Target, a phosphate ABC transporter substrate-binding protein from Alteromonadaceae (possibly a single domain of it): MFLIALVGVGVSVQAQESTPSNPDSLVVVVSTKNAIDTLDKKQLIDIFMGRFKSFPNGDFVTPIDYFAGSPQRKEFYELLVGKSERKINAYWSRLLFSGRATPPEKASSVPDIIQMMREDVNVLAYINASKVTKEMKIVYRFE

Starting binder, a nanobody of 113 residues: QVQLQESGGGLVQPGGSLRLSCAASGTSYIIKNAGWYRQAPGKERELVASITAFGRLNYAESVEGRFTISRDNVKNTLYLQMNSLKPEDTAMYYCRDANTKSWGQGTQVTVSS

In silico complex, binder last:
């Protein structure tokens, strides 16, 4: 009669790559000239939903969205807050109408975002990981 | 090197108004993404208002509806119109240009009866 002694695998912190396996997943980026190197999900929610007007270091932020209907915008808000684009549009319509906040600036394309980053060092944008350039750095990766 | 010079601070009674100016000098640089910060004694510096390179305006909740940021590209000057001033608005006010990482030396605003 063999009682299997459970070899207790101690609770260990799994060391895994911080990068998702999908190379075309969305990432959040800033200019390499920006002092911020990382942001967490709560900080991103607070910025993109208009609750905070500055980075954690106190510098003001320029959040960028894609135009409504873009695949990136739909995916981003599903990942960030679990909301459909229609619910995000309704959220911003309410805040804008009441004068409580202004929605993020709109970009039409990745080249547009790149130019915006050159004009404003505090641009905070999201793009597919495959589109990241040497002028930008990743501050957040979606899992 | 861009130099930023604030002016327009002073002593004012509660409910009064002041207009702060921040003039850029020493270069042909035009102010783009810029803002006003304030620091009260013993407190950390806080963002009051900002204007992005694309014209988007942001305000701290404590000043929303009372303060107005604007930019005059001809005069290369950033403004902060402060209405309905309160004692808690008392602080040193600083202009910042984010792209050049430049700060002005500050202008004192004191709201007291």
């Amino acid at each position: 009669m063999f009682l299997i002694a459970l070899v207790g695998v101690g609770v260990s912190v799994q060391a895994q790559e911080s990068t998702p396996s999908n190379p075309d997943s969305l990432v959040v980026v800033v200019s390499t000239k920006n002092a911020i190197d990382t942001l967490d999900k709560k900080q991103l929610i607070d910025i993109f939903m208009g609750r905070f007007k500055s980075f954690p270091n106190g510098d003001f932020v320029t959040p960028i969205d894609y135009f409504a209907g873009s695949p990136q915008r739909k995916e981003f808000y599903e990942l960030l807050v679990g909301k459909s684009e229609r619910k995000i549009n309704a959220y911003w319509s309410r805040l804008l109408f009441s004068g409580r906040a202004t929605p993020p600036e709109k970009a039409s394309s990745v080249p547009d975002i790149i130019q915006m980053m050159r004009e404003d060092v505090n641009v905070l944008a999201y793009i597919n990981a495959s589109k990241v350039t040497k002028e930008m750095k990743i501050v957040y990766r979606f899992e | 090197q861009v130099q930023l010079q604030e002016s327009g601070g002073g002593l004012v009674q509660p409910g009064g108004s002041l207009r702060l100016s921040c003039a850029a000098s020493g270069t042909s640089y035009i102010i783009k993404n810029a803002g006003w910060y304030r620091q009260a004694p013993g407190k950390e510096r806080e963002l009051v208002a900002s204007i992005t390179a694309f014209g988007r305006l942001n305000y701290a909740e404590s000043v929303e509806g009372r303060f107005t940021i604007s930019r005059d590209n001809v005069k290369n000057t950033l403004y902060l119109q402060m209405n309905s001033l309160k004692p808690e608005d008392t602080a040193m006010y600083y202009c910042r240009d984010a792209n050049t990482k430049s700060w002005g030396q500050g202008t004192q605003v004191t709201v007291s009866s």

Residues are numbered sequentially along each chain, not by an antibody scheme. The site spans several of the target's loops and the neighbouring helix and strand surfaces. At the outset, the target's Phe60 lies against the binder's Asn33, Tyr37, Leu47, Ser50 and Ala98, while the adjacent target residue Asp59 pairs with the binder's Arg96. The binder's CDR2 covers the target's Thr62, Glu105 and Met116 and reaches the loop around Thr102. All three CDRs touch the acidic stretch formed by the target's Glu119 and Asp120. Every structure and binding outcome described here is a computational estimate, and none has been measured.

The first trial makes the replacement Ala53Ser in CDR2, and the variant is predicted to bind far more loosely than the starting design. The binder's Ala53 rests against the target's Glu119 and Asp120, and its backbone forms a hydrogen bond with Asp120. Serine adds only a hydroxyl, yet no reliable complex emerges. The contacts do not explain so large a loss, and the alanine stays.

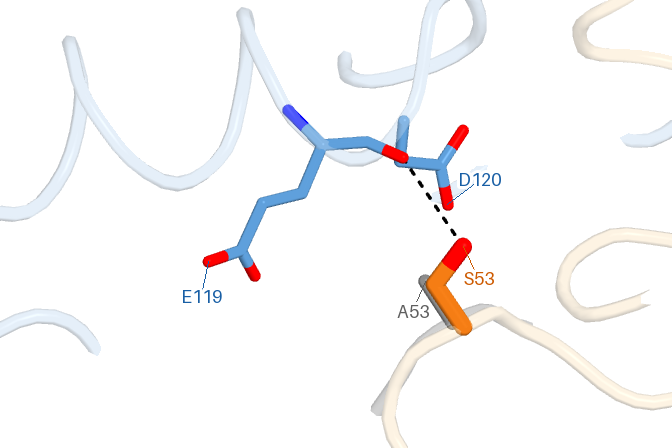
Ala53Ser beside the target's Glu119 and Asp120, with the old side chain in gray, the new one in orange and target residues in blue. These views use one predicted model apiece and draw its polar contacts as dashes; the text follows the consensus of the predictions, so the two can differ.

With Phe54Asp, also in CDR2, predicted binding deteriorates sharply. The binder's Phe54 spreads its ring across the target's Thr62, Glu105, Met116, Glu119 and Asp120, whereas the aspartate variant cannot be placed with confidence. A short carboxylate would give up the cover over the methionine and bring negative charge into an already acidic patch, and both effects plausibly contribute.

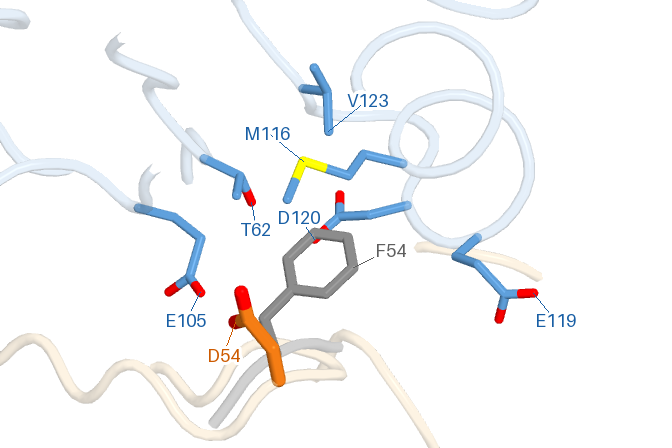
Phe54Asp laid onto the earlier design's pose, with the target's Thr62, Glu105, Met116, Glu119, Asp120 and Val123.

Modelling suggests that Asn99Ala, in CDR3, leaves affinity much lower than before. The binder's Asn99 forms hydrogen bonds to the backbone of the target's Glu119 and Val121. A methyl group can make no such bonds, which probably explains why the variant has no dependable binding mode.

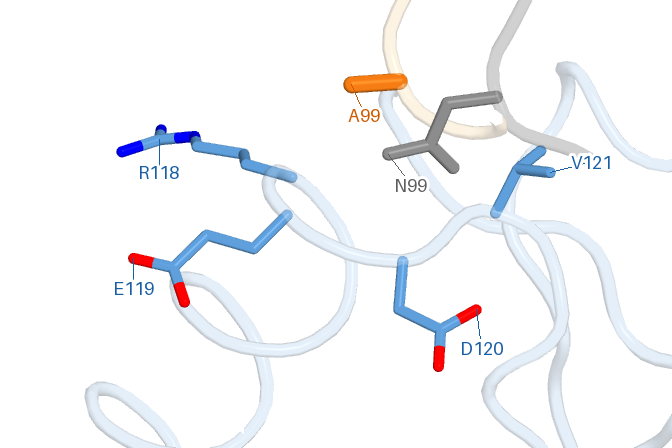
Asn99Ala near the target's Arg118, Glu119, Asp120 and Val121.

The Phe54Tyr variant is likely a looser binder than the starting design, though the drop is smaller than with aspartate. Tyrosine retains the ring that lies over the target's Met116 and its neighbours, but its position in the complex is uncertain. The added hydroxyl may be awkward to accommodate on a rigid ring, although no trustworthy contacts are available to confirm this.

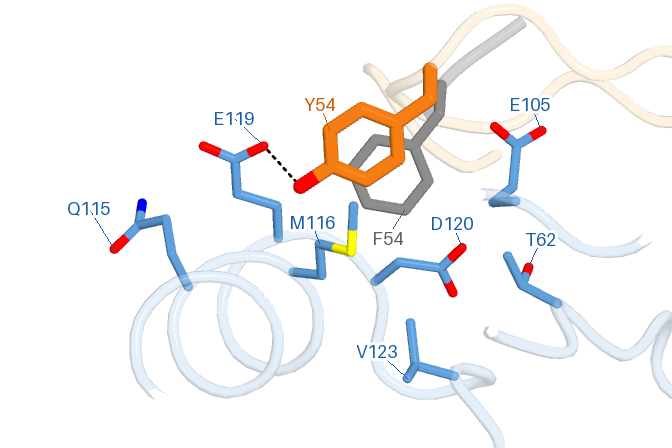
Phe54Tyr among the target's Thr62, Glu105, Gln115, Met116, Glu119, Asp120 and Val123.

For Arg56His, in CDR2, binding is predicted to improve. The binder's arginine lies against the target's Pro63 and Thr102 and hydrogen bonds to the backbone of Thr102 and Pro103. Histidine keeps the bond to the Pro103 backbone and bonds to Thr102 itself, while giving up that packing. Elsewhere, the binder's Asn33 loses touch with the target's Phe60. A compact ring may serve this loop with less loss of flexibility than a long arginine. His56 is carried forward.

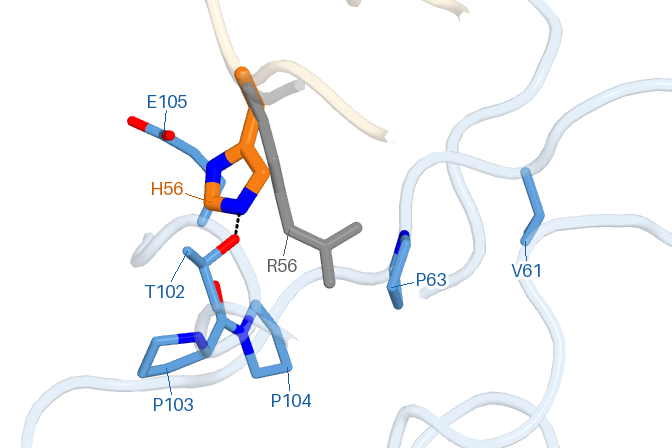
Arg56His beside the target's Val61, Pro63 and the stretch from Thr102 to Glu105.

The calculations suggest that Thr52Ser, again in CDR2, raises affinity above that of the best design so far. Both side chains rest on the target's Thr62, so removing the methyl group leaves that contact intact. The binder's Asn33 also regains its packing against the target's Phe60. The smaller residue may let the loops settle more comfortably, and Ser52 is kept.

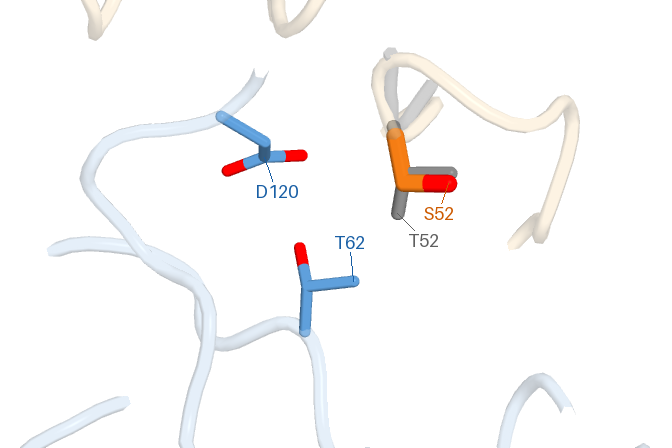
Thr52Ser with the target's Thr62 and Asp120.

The variant carrying Asn58Gln is likely on par with the best design so far. This CDR2 position leans on the target's Lys53 with either amide, and the longer glutamine also reaches the backbone of the target's Val61 to form a hydrogen bond. A bond that merely replaces one to water can be worth little, which may be the case here. Asn58 remains.

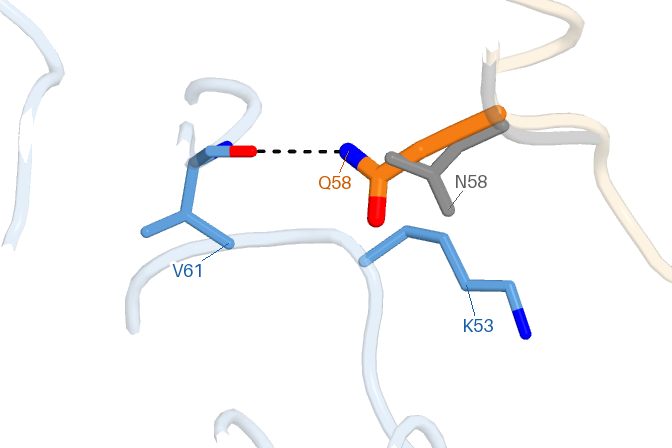
Asn58Gln with the target's Lys53 and Val61.

With Tyr59Arg, at the end of CDR2, predicted binding is essentially unchanged. Tyrosine and arginine alike only graze the target's Lys53. The position appears too peripheral for the exchange of a ring for a charge to matter, and the replacement is not adopted.

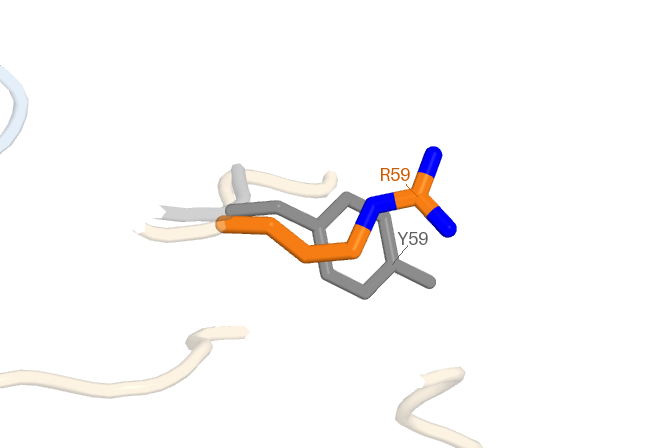
Tyr59Arg, with no target residue close enough to be drawn.

Modelling suggests that Asn99Gly leaves affinity far lower than before. In the best design so far, the binder's Asn99 packs against the target's Val121 as well as bonding to the backbone of Glu119 and Val121. Glycine keeps only a glancing contact with Val121, and the binder's His56 loses its hydrogen bond to the target's Thr102. As with alanine, the missing amide is the likely cause, and the asparagine stays.

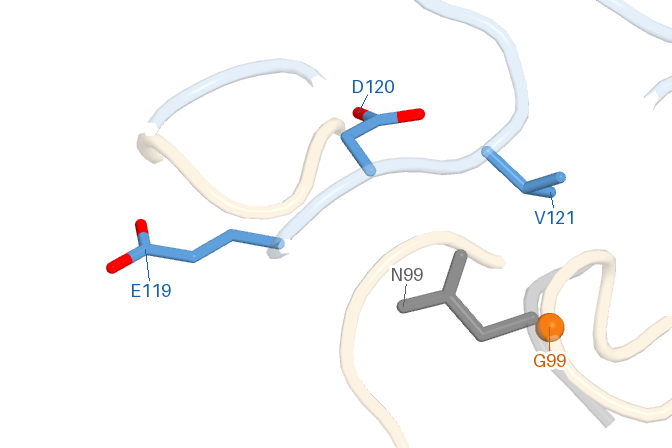
Asn99Gly beside the target's Glu119, Asp120 and Val121.

The Asn99Ile variant is expected to bind much more loosely than the best design so far. Isoleucine could in principle pack against the target's Val121, but it offers nothing to the polar backbone groups that asparagine engages, and no convincing complex forms in the prediction. Hydrophobic bulk seems to be no substitute for those hydrogen bonds.

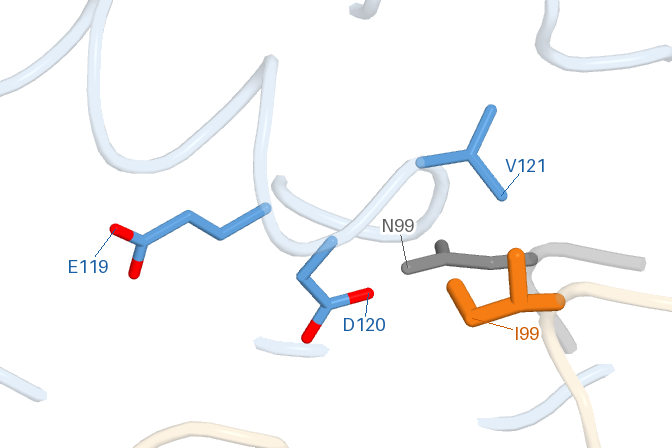
Asn99Ile beside the target's Glu119, Asp120 and Val121.

The next trial combines Asn33Tyr in CDR1 with Asn99Tyr in CDR3, and predicted binding deteriorates severely. The binder's Asn33 touches the target's Phe60 and Asp120 and hydrogen bonds to the latter, while Asn99 holds the nearby target backbone. With large rings at both positions, the binder has no reliable placement. Losing Asn99 could suffice, given the earlier trials, so the effect of Tyr33 is unknown. Both asparagines are retained.

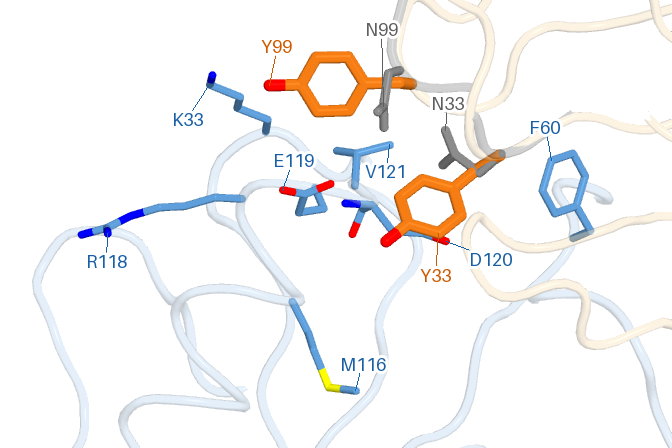
Asn33Tyr and Asn99Tyr laid onto the earlier design's pose, with target residues including Phe60, Glu119, Asp120 and Val121.

The calculations suggest that Phe54Arg leaves affinity higher than before. The phenylalanine touches the target's Thr62, Glu105, Met116, Glu119, Asp120 and Val123. Arginine gives up much of that packing but still lies on Met116, and it forms salt bridges with the target's Asp112 and Glu119. Nearby, the binder's Ser52 gains a hydrogen bond to the target's Glu105, and His56 packs against Glu105 while losing its bond to Thr102.

Arginine appears to suit both aspects of this surface, with a hydrocarbon stem for the methionine and a positive tip for the carboxylates. Aspartate offers neither, and tyrosine adds polarity without the complementary charge. Arg54 is carried forward.

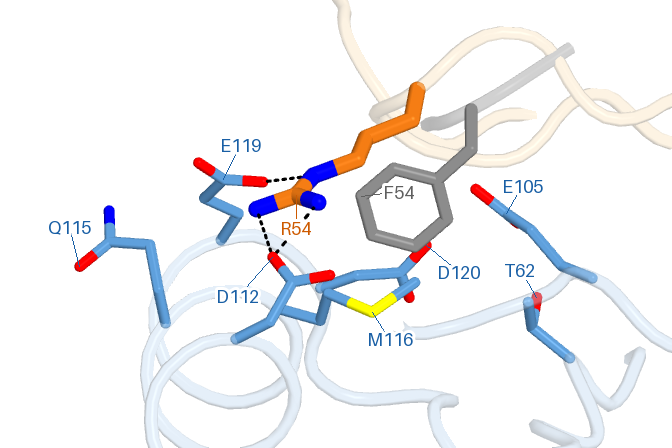
Phe54Arg among target residues including Glu105, Asp112, Met116 and Glu119.

A variant pairing Ala53Ser with Arg96Tyr, in CDR3, is likely a tighter binder than the best design so far. The binder's Ser53 keeps the backbone hydrogen bond to the target's Asp120 and adds one through its hydroxyl, in place of alanine's packing on Glu119 and Asp120. Tyr96 exchanges arginine's salt bridge with the target's Asp59 for a hydrogen bond and packs against Phe60, while the binder's Lys101 takes up a salt bridge with Asp59. The binder's Asn33 shifts its hydrogen bond from the target's Asp120 to Asn122, and Ser52 loses contact with the target's Thr62.

Both replacements are kept, and neither can be credited alone. The same serine is strongly disfavored in the starting design, so its effect may depend on the reshaped CDR2 or on the accompanying tyrosine.

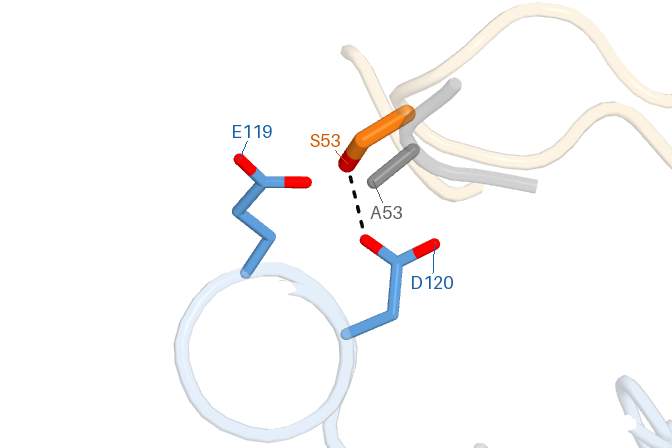
Ala53Ser beside the target's Glu119 and Asp120.

For Ser53Asp, binding is predicted to fall steeply relative to the best design so far. The serine hydroxyl can donate a hydrogen bond to the target's Asp120, whereas aspartate would set one carboxylate against another, with the target's Glu119 close by. Repulsion is a reasonable explanation for the lack of a credible complex, and Ser53 stays.

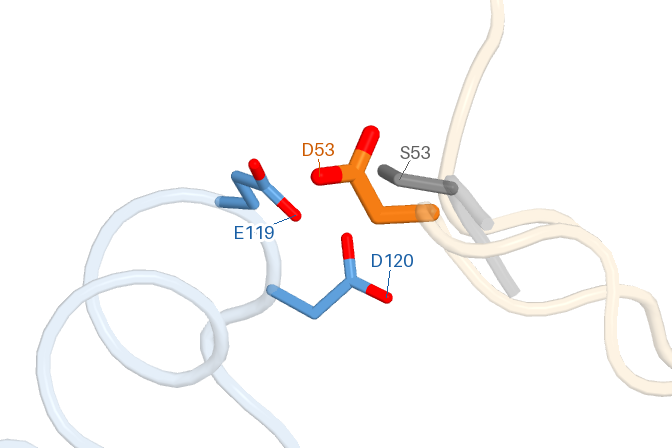
Ser53Asp laid onto the earlier design's pose, with the target's Glu119 and Asp120.

Modelling suggests that His56Arg, which restores the original residue, leaves affinity much lower than before. The histidine bonds to the backbone of the target's Pro103 and packs against Pro104 and Glu105. Arginine recovers its old contacts with the target's Pro63, Thr102 and Pro103 and also touches Glu105. However, the binder's Ser53 loses its hydrogen bonds to the target's Asp120, and Asn33 switches back from Asn122 to Asp120. The longer side chain may satisfy its own surroundings at the cost of displacing the rest of CDR2. His56 is retained.

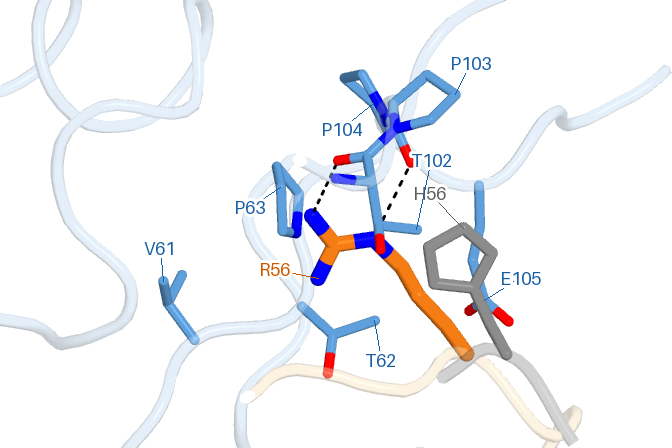
His56Arg beside the target's Val61 to Pro63 and Thr102 to Glu105.

The variant with Gly35Arg in CDR1 and Ser53Asn is expected to bind far more loosely than the best design so far. The binder's Gly35 only brushes the target's Phe60, and Ser53 is hydrogen bonded to the target's Asp120. No reliable complex is obtained after the change. Arginine might crowd the phenylalanine, or asparagine might be too large beside the aspartate, but the trial cannot separate these possibilities. Neither replacement is kept.

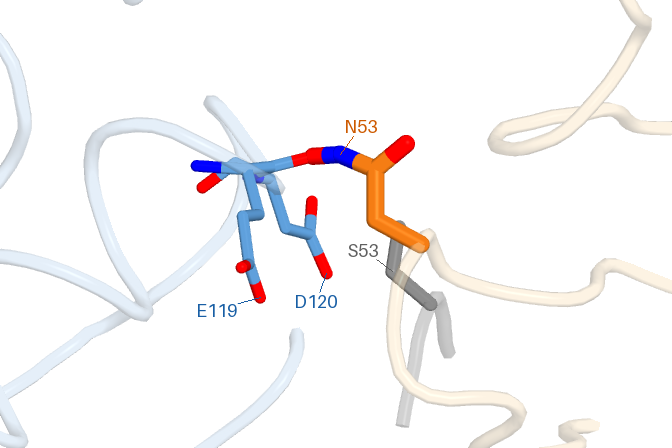
Ser53Asn beside the target's Glu119 and Asp120.

With Ala34Gly in CDR1 and Arg54Gly together, predicted binding deteriorates greatly, and the binder's placement becomes uncertain. Its Ala34 has only marginal contact with the target's Phe60, whereas Arg54 bridges to the target's Asp112 and Glu119 and covers Met116. Removing the arginine is the more obvious loss, but added backbone flexibility at either position could also contribute. The pair is not adopted.

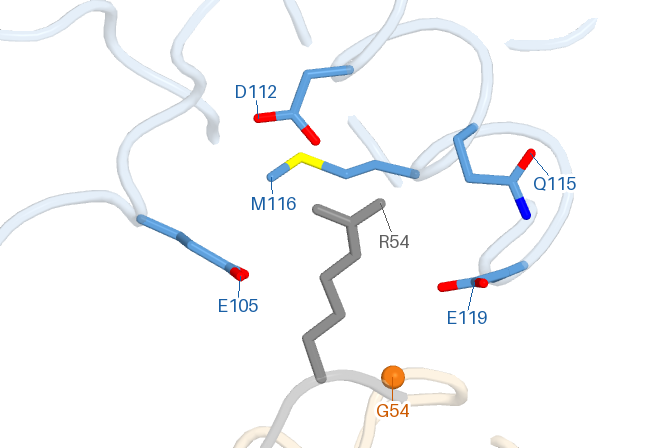
Arg54Gly with the target's Glu105, Asp112, Gln115, Met116 and Glu119.

The best design overall carries Thr52Ser, Ala53Ser, Phe54Arg, Arg56His and Arg96Tyr. It is predicted to bind far better than the starting nanobody, with a confidently modelled interface.

Final sequence: QVQLQESGGGLVQPGGSLRLSCAASGTSYIIKNAGWYRQAPGKERELVASISSRGHLNYAESVEGRFTISRDNVKNTLYLQMNSLKPEDTAMYYCYDANTKSWGQGTQVTVSS

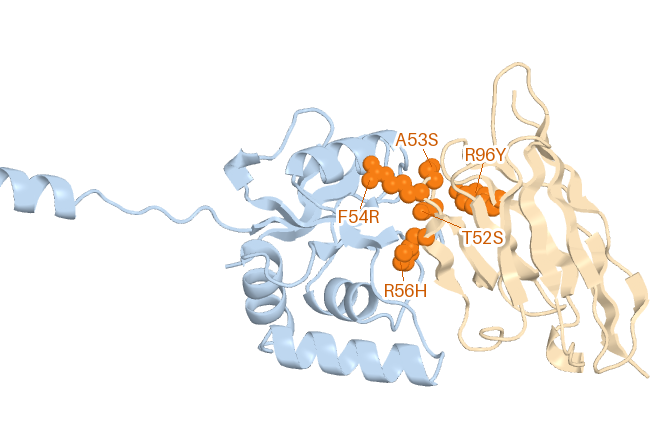
The whole final complex, with the target in pale blue, the binder in pale orange and the side chains that differ from the start as orange spheres.

For this target, the predictions favor a binder that surrounds the exposed Phe60 and complements the acidic surface nearby. In the final model, the binder's Tyr37, Leu47, Ser50, Tyr96 and Ala98 enclose that ring, Tyr37 bonds to the adjoining backbone, and Tyr96 and Lys101 engage the target's Asp59. Most of these positions are untested, and Tyr96 is supported only in combination with Ser53.

The clearest preferences on the binder are for arginine at 54, to cover the target's Met116 and reach Asp112 and Glu119, histidine at 56, against the target's Pro103 to Glu105, and asparagine at 99, to hold the target's backbone at Glu119 and Val121. Serine is preferred over threonine at binder position 52. Position 53 appears to need a small residue facing the target's Asp120, with serine accepted only in the later setting. Binder positions 58 and 59 tolerate the replacements tried, without predicted gain. The predictions argue against negative charge at 53 or 54, tyrosine at 54, a return to arginine at 56, and the loss of the amide at 99.